How can a binder grip a surface where small alanines and glycines leave backbone exposed, right beside aromatic rings and charged arginines? That was the problem posed by this site on profilin from Chaetomium.

The target sequence was: MSWQAYVDTSLVATGHVQKACIASIAGDGIWANSPGFAISPDELKTISQIIKELGADSTPMLDHARAEGIYVAGVRYVVAGGAEQGIYARKGKEGVYIAKSNQAIIITWHDENTFAGNASSVTVNLVKYLTGVGY

The starting design, a 90-residue helical minibinder, was: QSLFDRLMAGTSEIVAKYSGEELRKEYRKFLLAFTAEGKREVAAAKARLAASGGPSKAAVEFVEAEQLLVEEVSENPEKEVPNVVAMKAQ

Predicted complex (target, then binder):
């Protein structure tokens, strides 16, 4: 299955998220993304630094994100959760979930008509699958 | 611990422990308790912000995000139970 098929079929086709991106864990390459979900190189590097701090003793990048927000595809989101599974951030009723596997970062966006819990669960499910097959 | 993190942790625990009709019952029960507790915690957090002498932008935004989450769960608990059951059946 191609990386774009994971975005299109395993994430967006569920109806729980409307846009998604899969990128390298180092934050230096986008492997697949939804049309119009244009995450910049600077945003991706910052996201990589933040997500790698999950579970760490020192979390300066995550602390900064909690104070200032996270930018995804040019939009600022307020951090509303951050545990070992991933980071959830909101703008009004919209939200983004950011999770990591061993080799990838998965970023999903949900609209105002979609429940944050379902969007986050479908993202975590793909992360768990990719981790289990070596990614 | 944020309300979002508690929602996700509780969801994960219930999905791991129950299946079928028991999952429906237990998740519905969890969401109702989450909503009641969440409403109280948001109200208390808002009271603390009002009593503070100039809360930070981040503190206000966080409480607003938690309020929205509680509202979303409160508005649609019956819709969320079928989605969780369907995801477990995959």
């Amino acid at each position: 299955m191609s990386w774009q098929a994971y975005v299109d079929t395993s994430l967006v086709a569920t109806g729980h998220v409307q846009k998604a991106c899969i990128a390298s864990i180092a934050g230096d390459g986008i492997w697949a993304n939804s049309p119009g979900f244009a995450i910049s190189p600077d945003e991706l590097k910052t996201i990589s630094q933040i997500i790698k701090e999950l579970g760490a003793d020192s979390t300066p990048m995550l602390d900064h994100a909690r104070a200032e927000g996270i930018y995804v595809a040019g939009v600022r989101y307020v951090v509303a959760g951050g545990a070992e599974q991933g980071i959830y951030a909101r703008k009004g009723k919209e939200g983004v979930y950011i999770a990591k596997s061993n080799q990838a970062i998965i970023i999903t966006w949900h609209d105002e008509n979609t429940f944050a819990g379902n969007a986050s669960s479908v993202t975590v499910n793909l992360v768990k699958y990719l981790t289990g097959v070596g990614y | 611990q944020s309300l979002f993190d508690r929602l996700m942790a509780g969801t994960s625990e219930i999905v791991a422990k129950y299946s079928g009709e028991e999952l429906r019952k237990e998740y519905r029960k969890f969401l109702l308790a989450f909503t009641a507790e969440g409403k109280r915690e948001v109200a208390a957090a808002k009271a603390r912000l009002a009593a503070s002498g100039g809360p930070s932008k981040a503190a206000v935004e966080f409480v607003e995000a938690e309020q929205l989450l509680v509202e979303e769960v409160s508005e649609n608990p019956e819709k969320e139970v079928p989605n969780v059951v369907a995801m477990k059946a995959q």

Every structure and change in binding here was computed, not measured in the lab. Each trial made substitutions in the best binder so far, the baseline, and the residues they touched are always the target's.

The first trial changed phenylalanine 4 to histidine and leucine 7 to phenylalanine, both in helix 1. The original phenylalanine lay against Gly81, Tyr88, Tyr97, Ala116 and Ser120, the leucine against Phe115. The target was predicted to be bound better, and this became the baseline. The histidine kept Tyr88 and hydrogen-bonded to Ser120, while the new phenylalanine reached Phe115 and Gly117. Either could have helped.

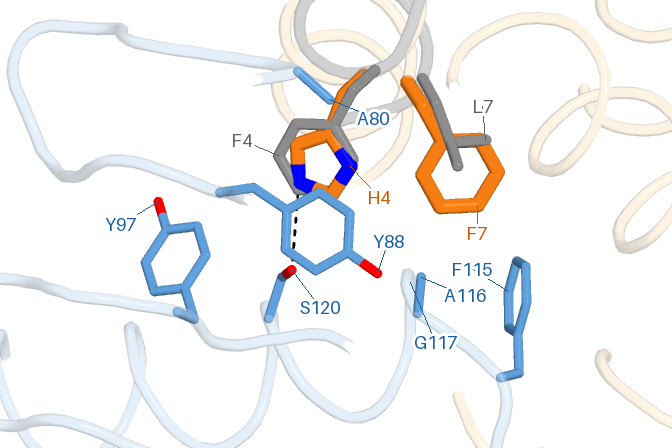
Phenylalanine 4 to histidine and leucine 7 to phenylalanine near target Tyr88, Phe115 and Ser120, with old side chains gray, new ones orange and target residues blue. Throughout, dashed lines are the polar contacts of just the one model drawn; the description keeps to bonds found in a majority of the models.

The second trial changed serine 2 to threonine, arginine 48 to lysine and leucine 68 to aspartate. The serine, in a loop, hydrogen-bonded to Ala80's backbone, the arginine in helix 2 had no lasting contact, and the leucine in helix 3 rested on Arg90 and Gly92. Together, these substitutions greatly impaired predicted binding. Threonine kept the bond, but aspartate lost Arg90, suggesting that nonpolar packing mattered more there than an opposite charge.

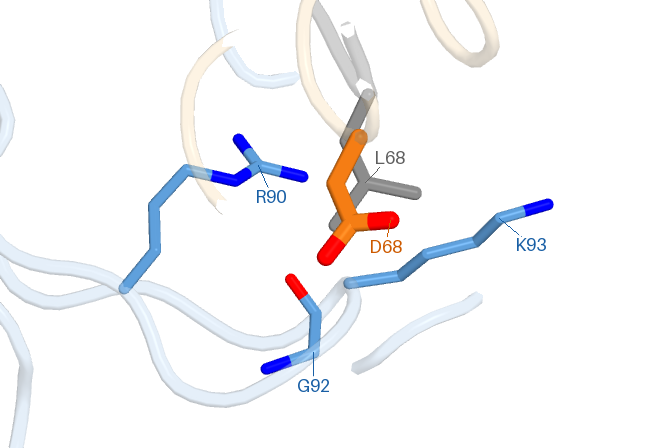
Leucine 68 to aspartate near target Arg90, Gly92 and Lys93.

Next came histidine 4 to tyrosine, at the Tyr88 and Ser120 contact, with lysine 57 to glutamate and phenylalanine 62 to tryptophan in helix 3. The lysine sat near like-charged Arg76, the phenylalanine on Ala80. This binder was expected to bind far less tightly. Tyrosine kept the Ser120 bond, but glutamate found no partner and tryptophan only grazed Val78 through Ala80. Perhaps the larger rings fitted poorly.

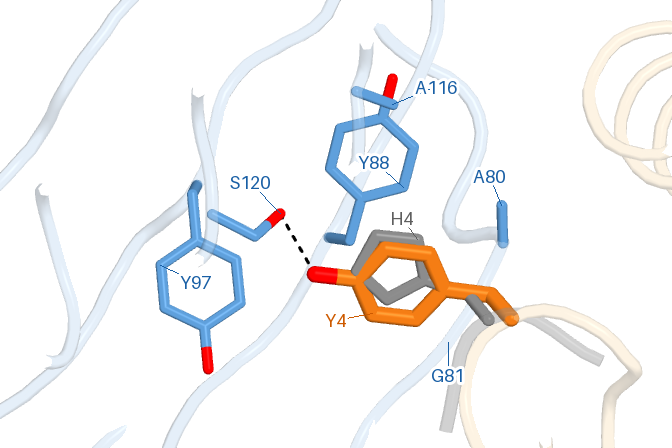
Histidine 4 to tyrosine near target Tyr88, Tyr97 and Ser120.

The fourth trial combined serine 2 to threonine, beside Ala80, with lysine 79 to glutamine and glutamate 80 to glutamine in helix 3. The lysine had no stable partner, while the glutamate touched Phe115 and hydrogen-bonded to Asn118. The variant was predicted to bind more avidly and became the baseline. Threonine added packing against Ala80 and Gly81, and binder Gln79 met Phe115 and bonded through its backbone to Asn118. Those gains may have outweighed the fainter contacts of binder Gln80.

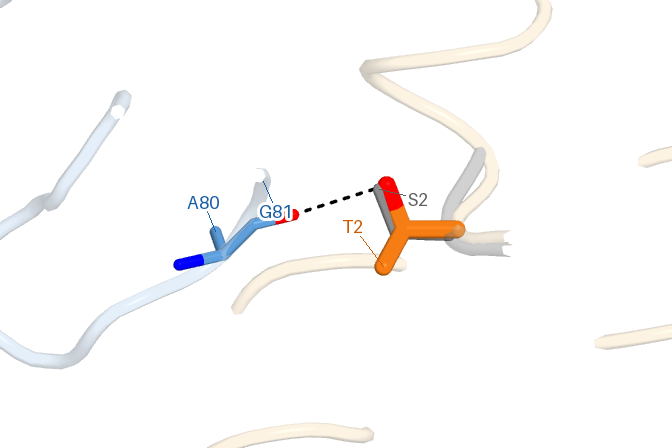
Serine 2 to threonine near target Ala80 and Gly81.

The fifth trial changed histidine 4 to valine, lysine 57 to glutamate and leucine 69 to glutamate. The histidine touched Tyr88, Ala116 and Ser120, the lysine neighbored Arg76, and the leucine brushed Arg90 and Ala116. The target was predicted to be bound far worse. No reliable arrangement emerged, so contacts could not explain why.

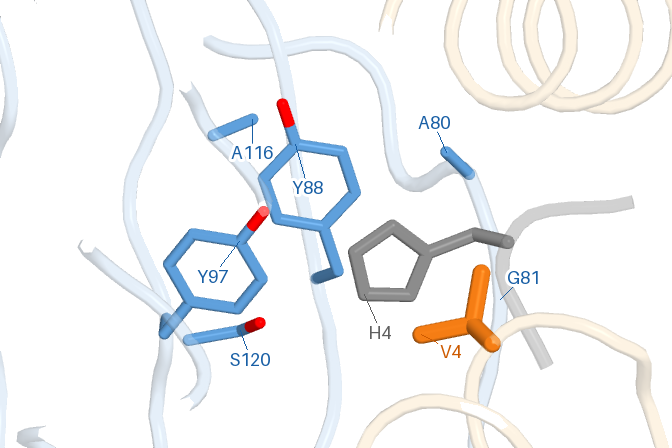
Histidine 4 to valine near target Tyr88, Tyr97 and Ser120.

Then came methionine 8 to histidine, valine 81 to isoleucine and methionine 87 to lysine. The first methionine lay on Ser120, the valine packed and made a backbone bond with Asn118, and the other methionine skimmed Ser10. These substitutions impaired modelled binding. Binder His8 reached Gln85 and Val124 and hydrogen-bonded to Ser120, while binder His4 lost that bond, so the histidines may have competed. Neither isoleucine nor lysine held a contact.

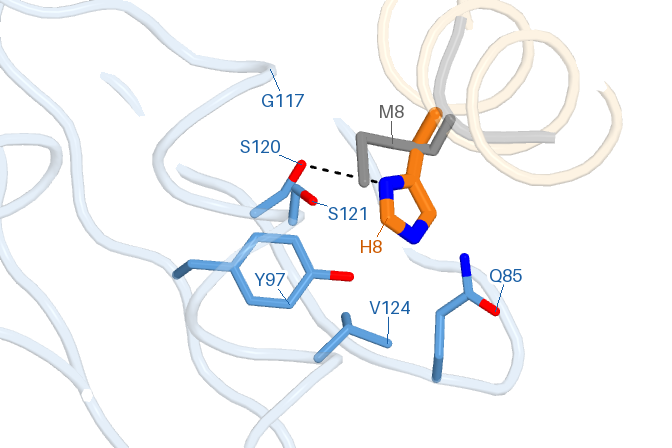
Methionine 8 to histidine near target Gln85, Ser120 and Val124.

The seventh trial changed alanine 58 to serine, alanine 65 to aspartate and methionine 87 to tryptophan, where helix 3 met Ala67, Arg90 and, faintly, Ser10. This binder was expected to bind far less tightly. It could not be placed with confidence, though one guess is that the alanine sites tolerated larger, polar groups poorly.

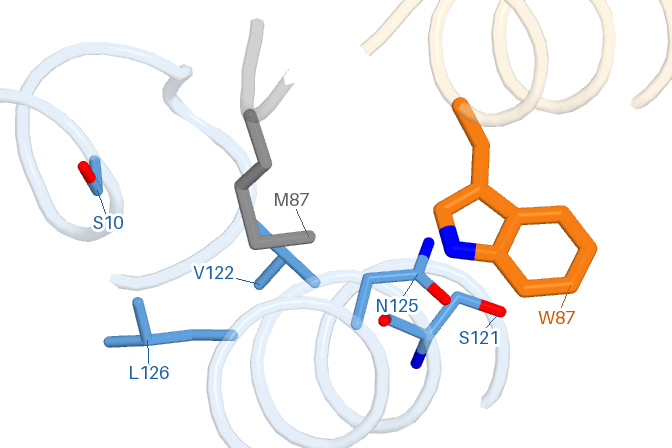
Methionine 87 to tryptophan, overlaid on the earlier design's pose, near target Ser10, Ser121 and Val122.

The eighth trial changed glutamate 61 to methionine, glutamate 72 to arginine and valine 84 to threonine. The glutamates formed salt bridges from helix 3 to Arg76 and Arg90 respectively, and the valine touched His16, Ser121 and Val122. The variant was predicted to bind far less avidly. It sat differently, with methionine at Trp31 and Tyr135 and arginine at Gly132 and Val133, plausibly because both charge pairs were gone.

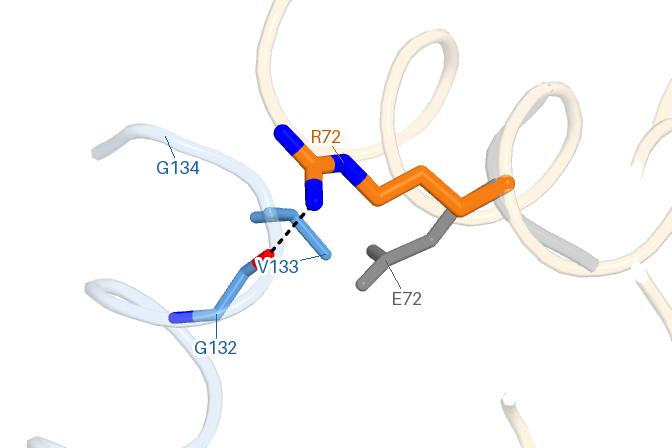
Glutamate 72 to arginine, with the old binder overlaid on the new pose, near target Gly132 and Val133.

Next were histidine 4 to phenylalanine, aspartate 5 to asparagine and leucine 69 to arginine. The histidine bonded to Ser120, the aspartate to Gly82's backbone, and the leucine grazed Arg90 and Ala116. The target was predicted to be bound far worse. Phenylalanine regained its broad packing and asparagine kept the bond. The arginine lay on Ala116, possibly bringing positive charge too near target Arg90.

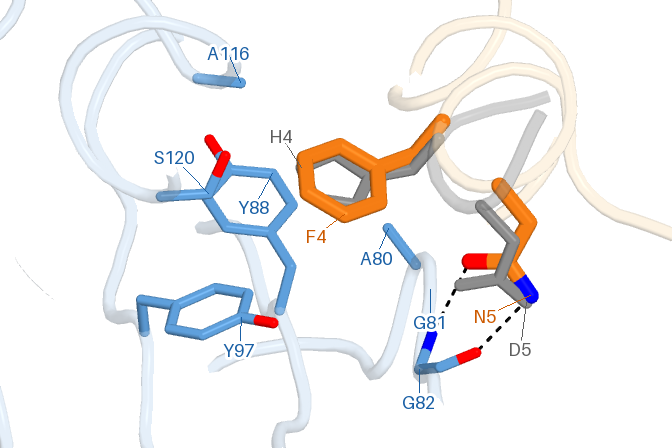
Histidine 4 to phenylalanine and aspartate 5 to asparagine near target Gly82, Tyr88 and Ser120.

The tenth trial changed arginine 48 to lysine, away from the interface, leucine 68 to aspartate, at Arg90 and Gly92, and valine 81 to isoleucine, at Asn118. Together they sharply impaired computed binding. Aspartate scarcely reached its neighbors, isoleucine lost Asn118, and binder Ala65 left Arg90. Lost packing around that arginine was again a plausible cause.

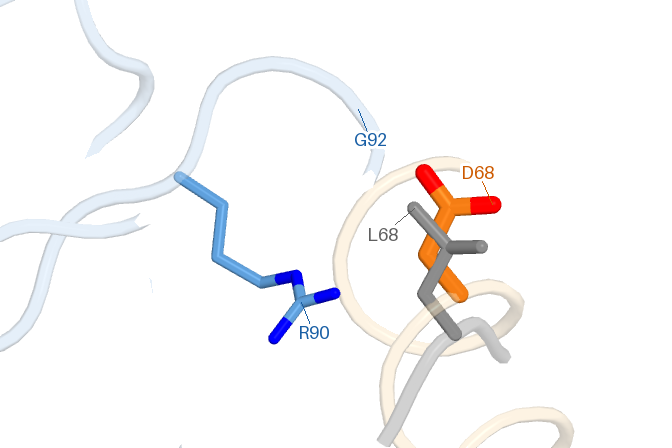
Leucine 68 to aspartate near target Arg90 and Gly92.

The eleventh trial paired alanine 65 to lysine with glutamate 72 to methionine. Both old residues met Arg90, and the glutamate also touched Phe115 and bonded to Ala116's backbone. This binder was expected to bind far less tightly. Its placement was uncertain, but adding positive charge and removing negative charge beside an arginine probably hurt.

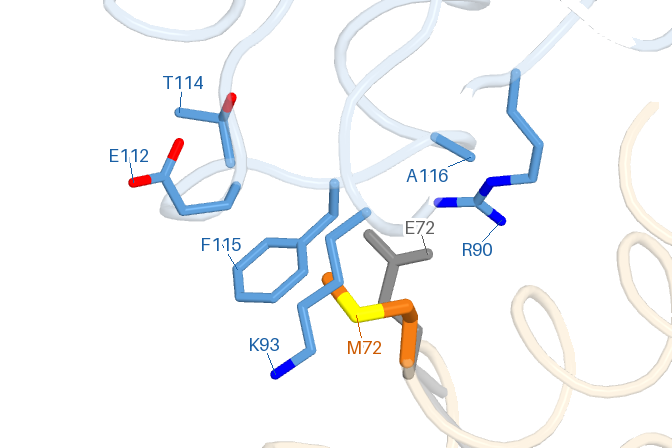
Glutamate 72 to methionine, overlaid on the earlier design's pose, near target Arg90, Phe115 and Ala116.

The twelfth trial changed histidine 4 to valine, at Tyr88 and Ser120, lysine 57 to glutamate, near Arg76, and glutamate 72 to aspartate, at Arg90, Phe115 and Ala116. The variant was predicted to bind far less avidly. Valine touched Ala80, Gly81 and Tyr88 but missed Ser120. Aspartate paired with Arg90 and Lys93 but missed Phe115 and Ala116, hinting that reach mattered as well as charge.

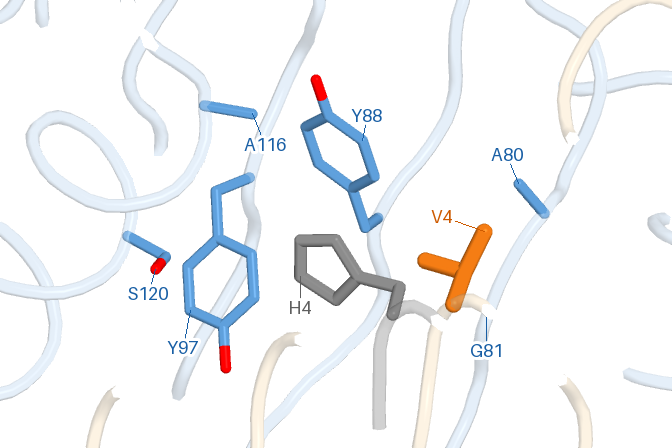
Histidine 4 to valine near target Ala80, Gly81 and Tyr88.

Then came aspartate 5 to leucine, leucine 68 to valine and glutamine 79 to asparagine. The aspartate bonded to Gly82, the leucine covered Arg90 and Gly92, and the glutamine met Phe115 and Asn118. The target was predicted to be bound far worse. The binder shifted, leaving the new leucine on Ala83, valine on Lys93 and asparagine unpartnered. Lost hydrogen bonds, including those to target Ser120 and Ala116, may have contributed.

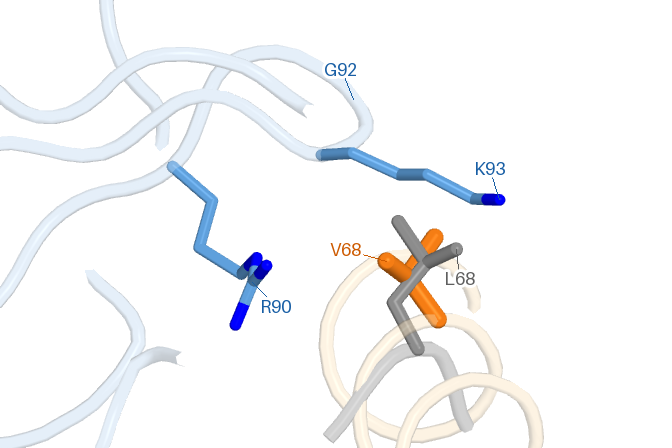
Leucine 68 to valine near target Arg90, Gly92 and Lys93.

The fourteenth trial changed glutamate 37 to glutamine and glycine 38 to alanine, both off the interface in helix 2, and lysine 57 to glutamate, near Arg76. These substitutions had essentially no effect on predicted binding and were not kept. The new glutamate formed no stable salt bridge, suggesting that this charge mattered little and that its earlier companions caused those losses.

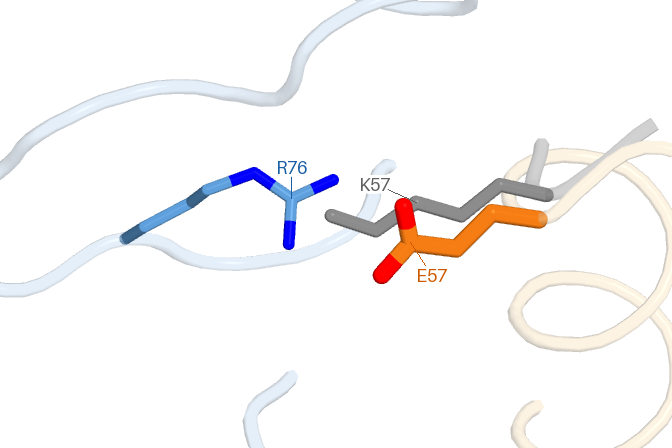
Lysine 57 to glutamate near target Arg76.

The fifteenth trial changed phenylalanine 62 to valine, at Ala80, and glutamate 72 to glutamine, at Arg90, Phe115 and Ala116. This binder was expected to bind far less tightly. Valine merely brushed Val78 and Val79, and glutamine kept only Phe115. The missing ring, the missing charge or both could have been responsible.

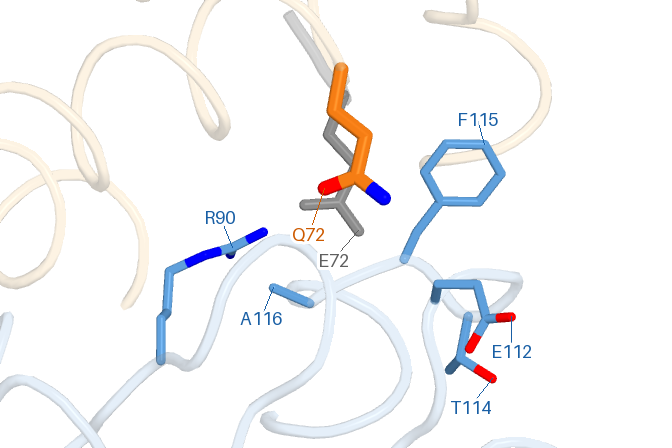
Glutamate 72 to glutamine near target Arg90, Phe115 and Ala116.

The sixteenth trial changed phenylalanine 7 to glutamine, proline 77 to valine and proline 82 to serine. The ring lay on Gly117, and neither proline had a lasting contact. The variant was predicted to bind more avidly and became the baseline. The new residues hardly met the target, but binder Gln80 gained Phe115 and binder Asn83 gained His16 and a hydrogen bond to Asn118, as backbone bonds to Asn118 disappeared. Prolines disrupt helices, so removing them may have let helix 3 settle.

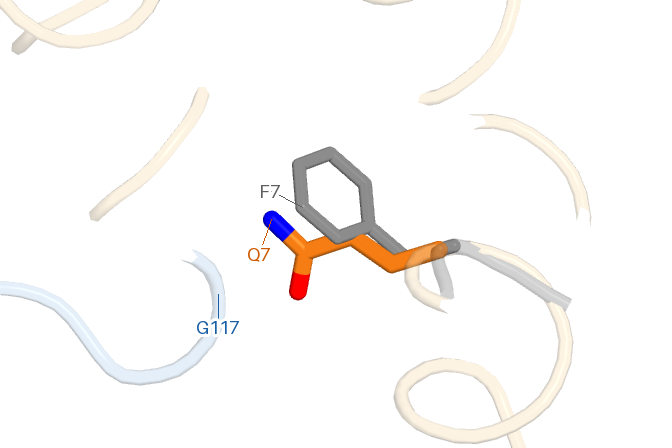
Phenylalanine 7 to glutamine near target Gly117.

Next came histidine 4 to phenylalanine, at Tyr88, Tyr97 and Ser120, leucine 68 to phenylalanine, at Arg90 and Gly92, and methionine 87 to leucine, at His16 and Asn118. The target was predicted to be bound about as well as by the baseline, which stayed. Binder Phe4 packed more broadly, Phe68 added target Lys93, and Leu87 met target His16 and Val122. Extra packing may have offset the lost Ser120 hydrogen bond.

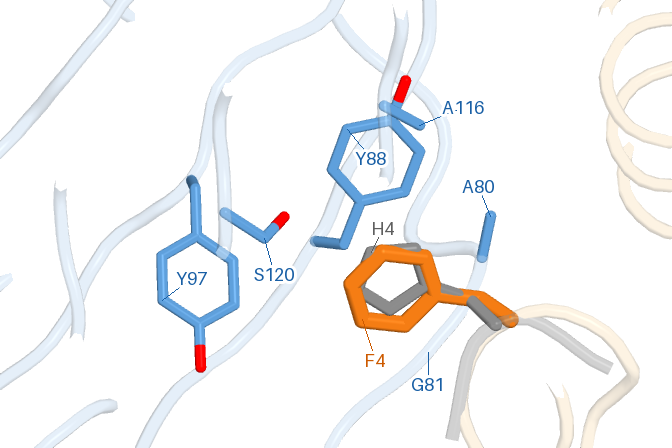
Histidine 4 to phenylalanine near target Tyr88, Tyr97 and Ser120.

The eighteenth trial changed alanine 65 to serine, leucine 68 to threonine and glutamate 72 to lysine, all at contacts with Arg90. Together they severely impaired modelled binding. No dependable complex emerged, though repulsion between the lysine and target Arg90 was a reasonable suspicion.

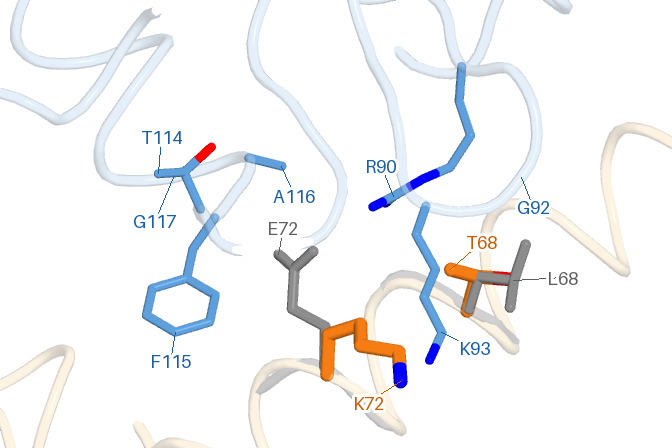
Glutamate 72 to lysine and leucine 68 to threonine, overlaid on the earlier design's pose, near target Arg90, Gly92 and Phe115.

The best design therefore came from the sixteenth trial and also carried the substitutions of the first and fourth. It was predicted to bind far better than the start, with a confidently modelled interface.

Its sequence was: QTLHDRQMAGTSEIVAKYSGEELRKEYRKFLLAFTAEGKREVAAAKARLAASGGPSKAAVEFVEAEQLLVEEVSENVEQQVSNVVAMKAQ

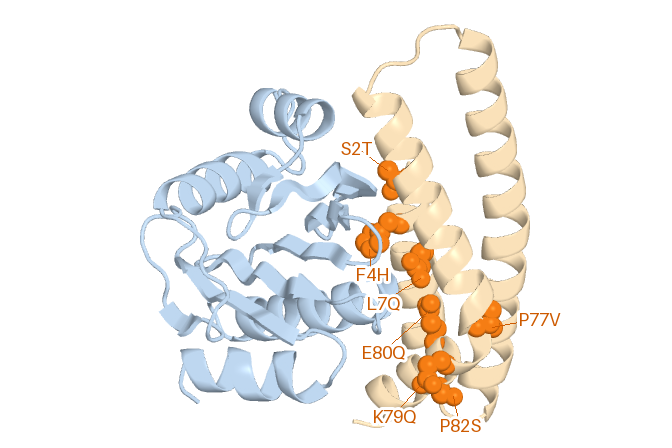
The final complex, with the target pale blue, the binder pale orange and side chains that differ from the start as orange spheres.

So what did this target want? The predictions favored surrounding its Arg90 with a small binder Ala65, a large nonpolar residue at 68, and Glu72, which supplied both charge and reach. Nearby, binder Glu61 paired with target Arg76, and binder Phe62 covered target Ala80. They favored histidine or phenylalanine at binder position 4 against the target's tyrosines, binder Thr2 and Asp5 bonding to exposed backbone, and a proline-free end to helix 3, with amide side chains meeting target Phe115 and Asn118. They disfavored replacing binder Glu72, putting short or polar residues at 68, charging 65 or 69, and placing valine at 4. Because substitutions always came in groups, each of these preferences remains an inference.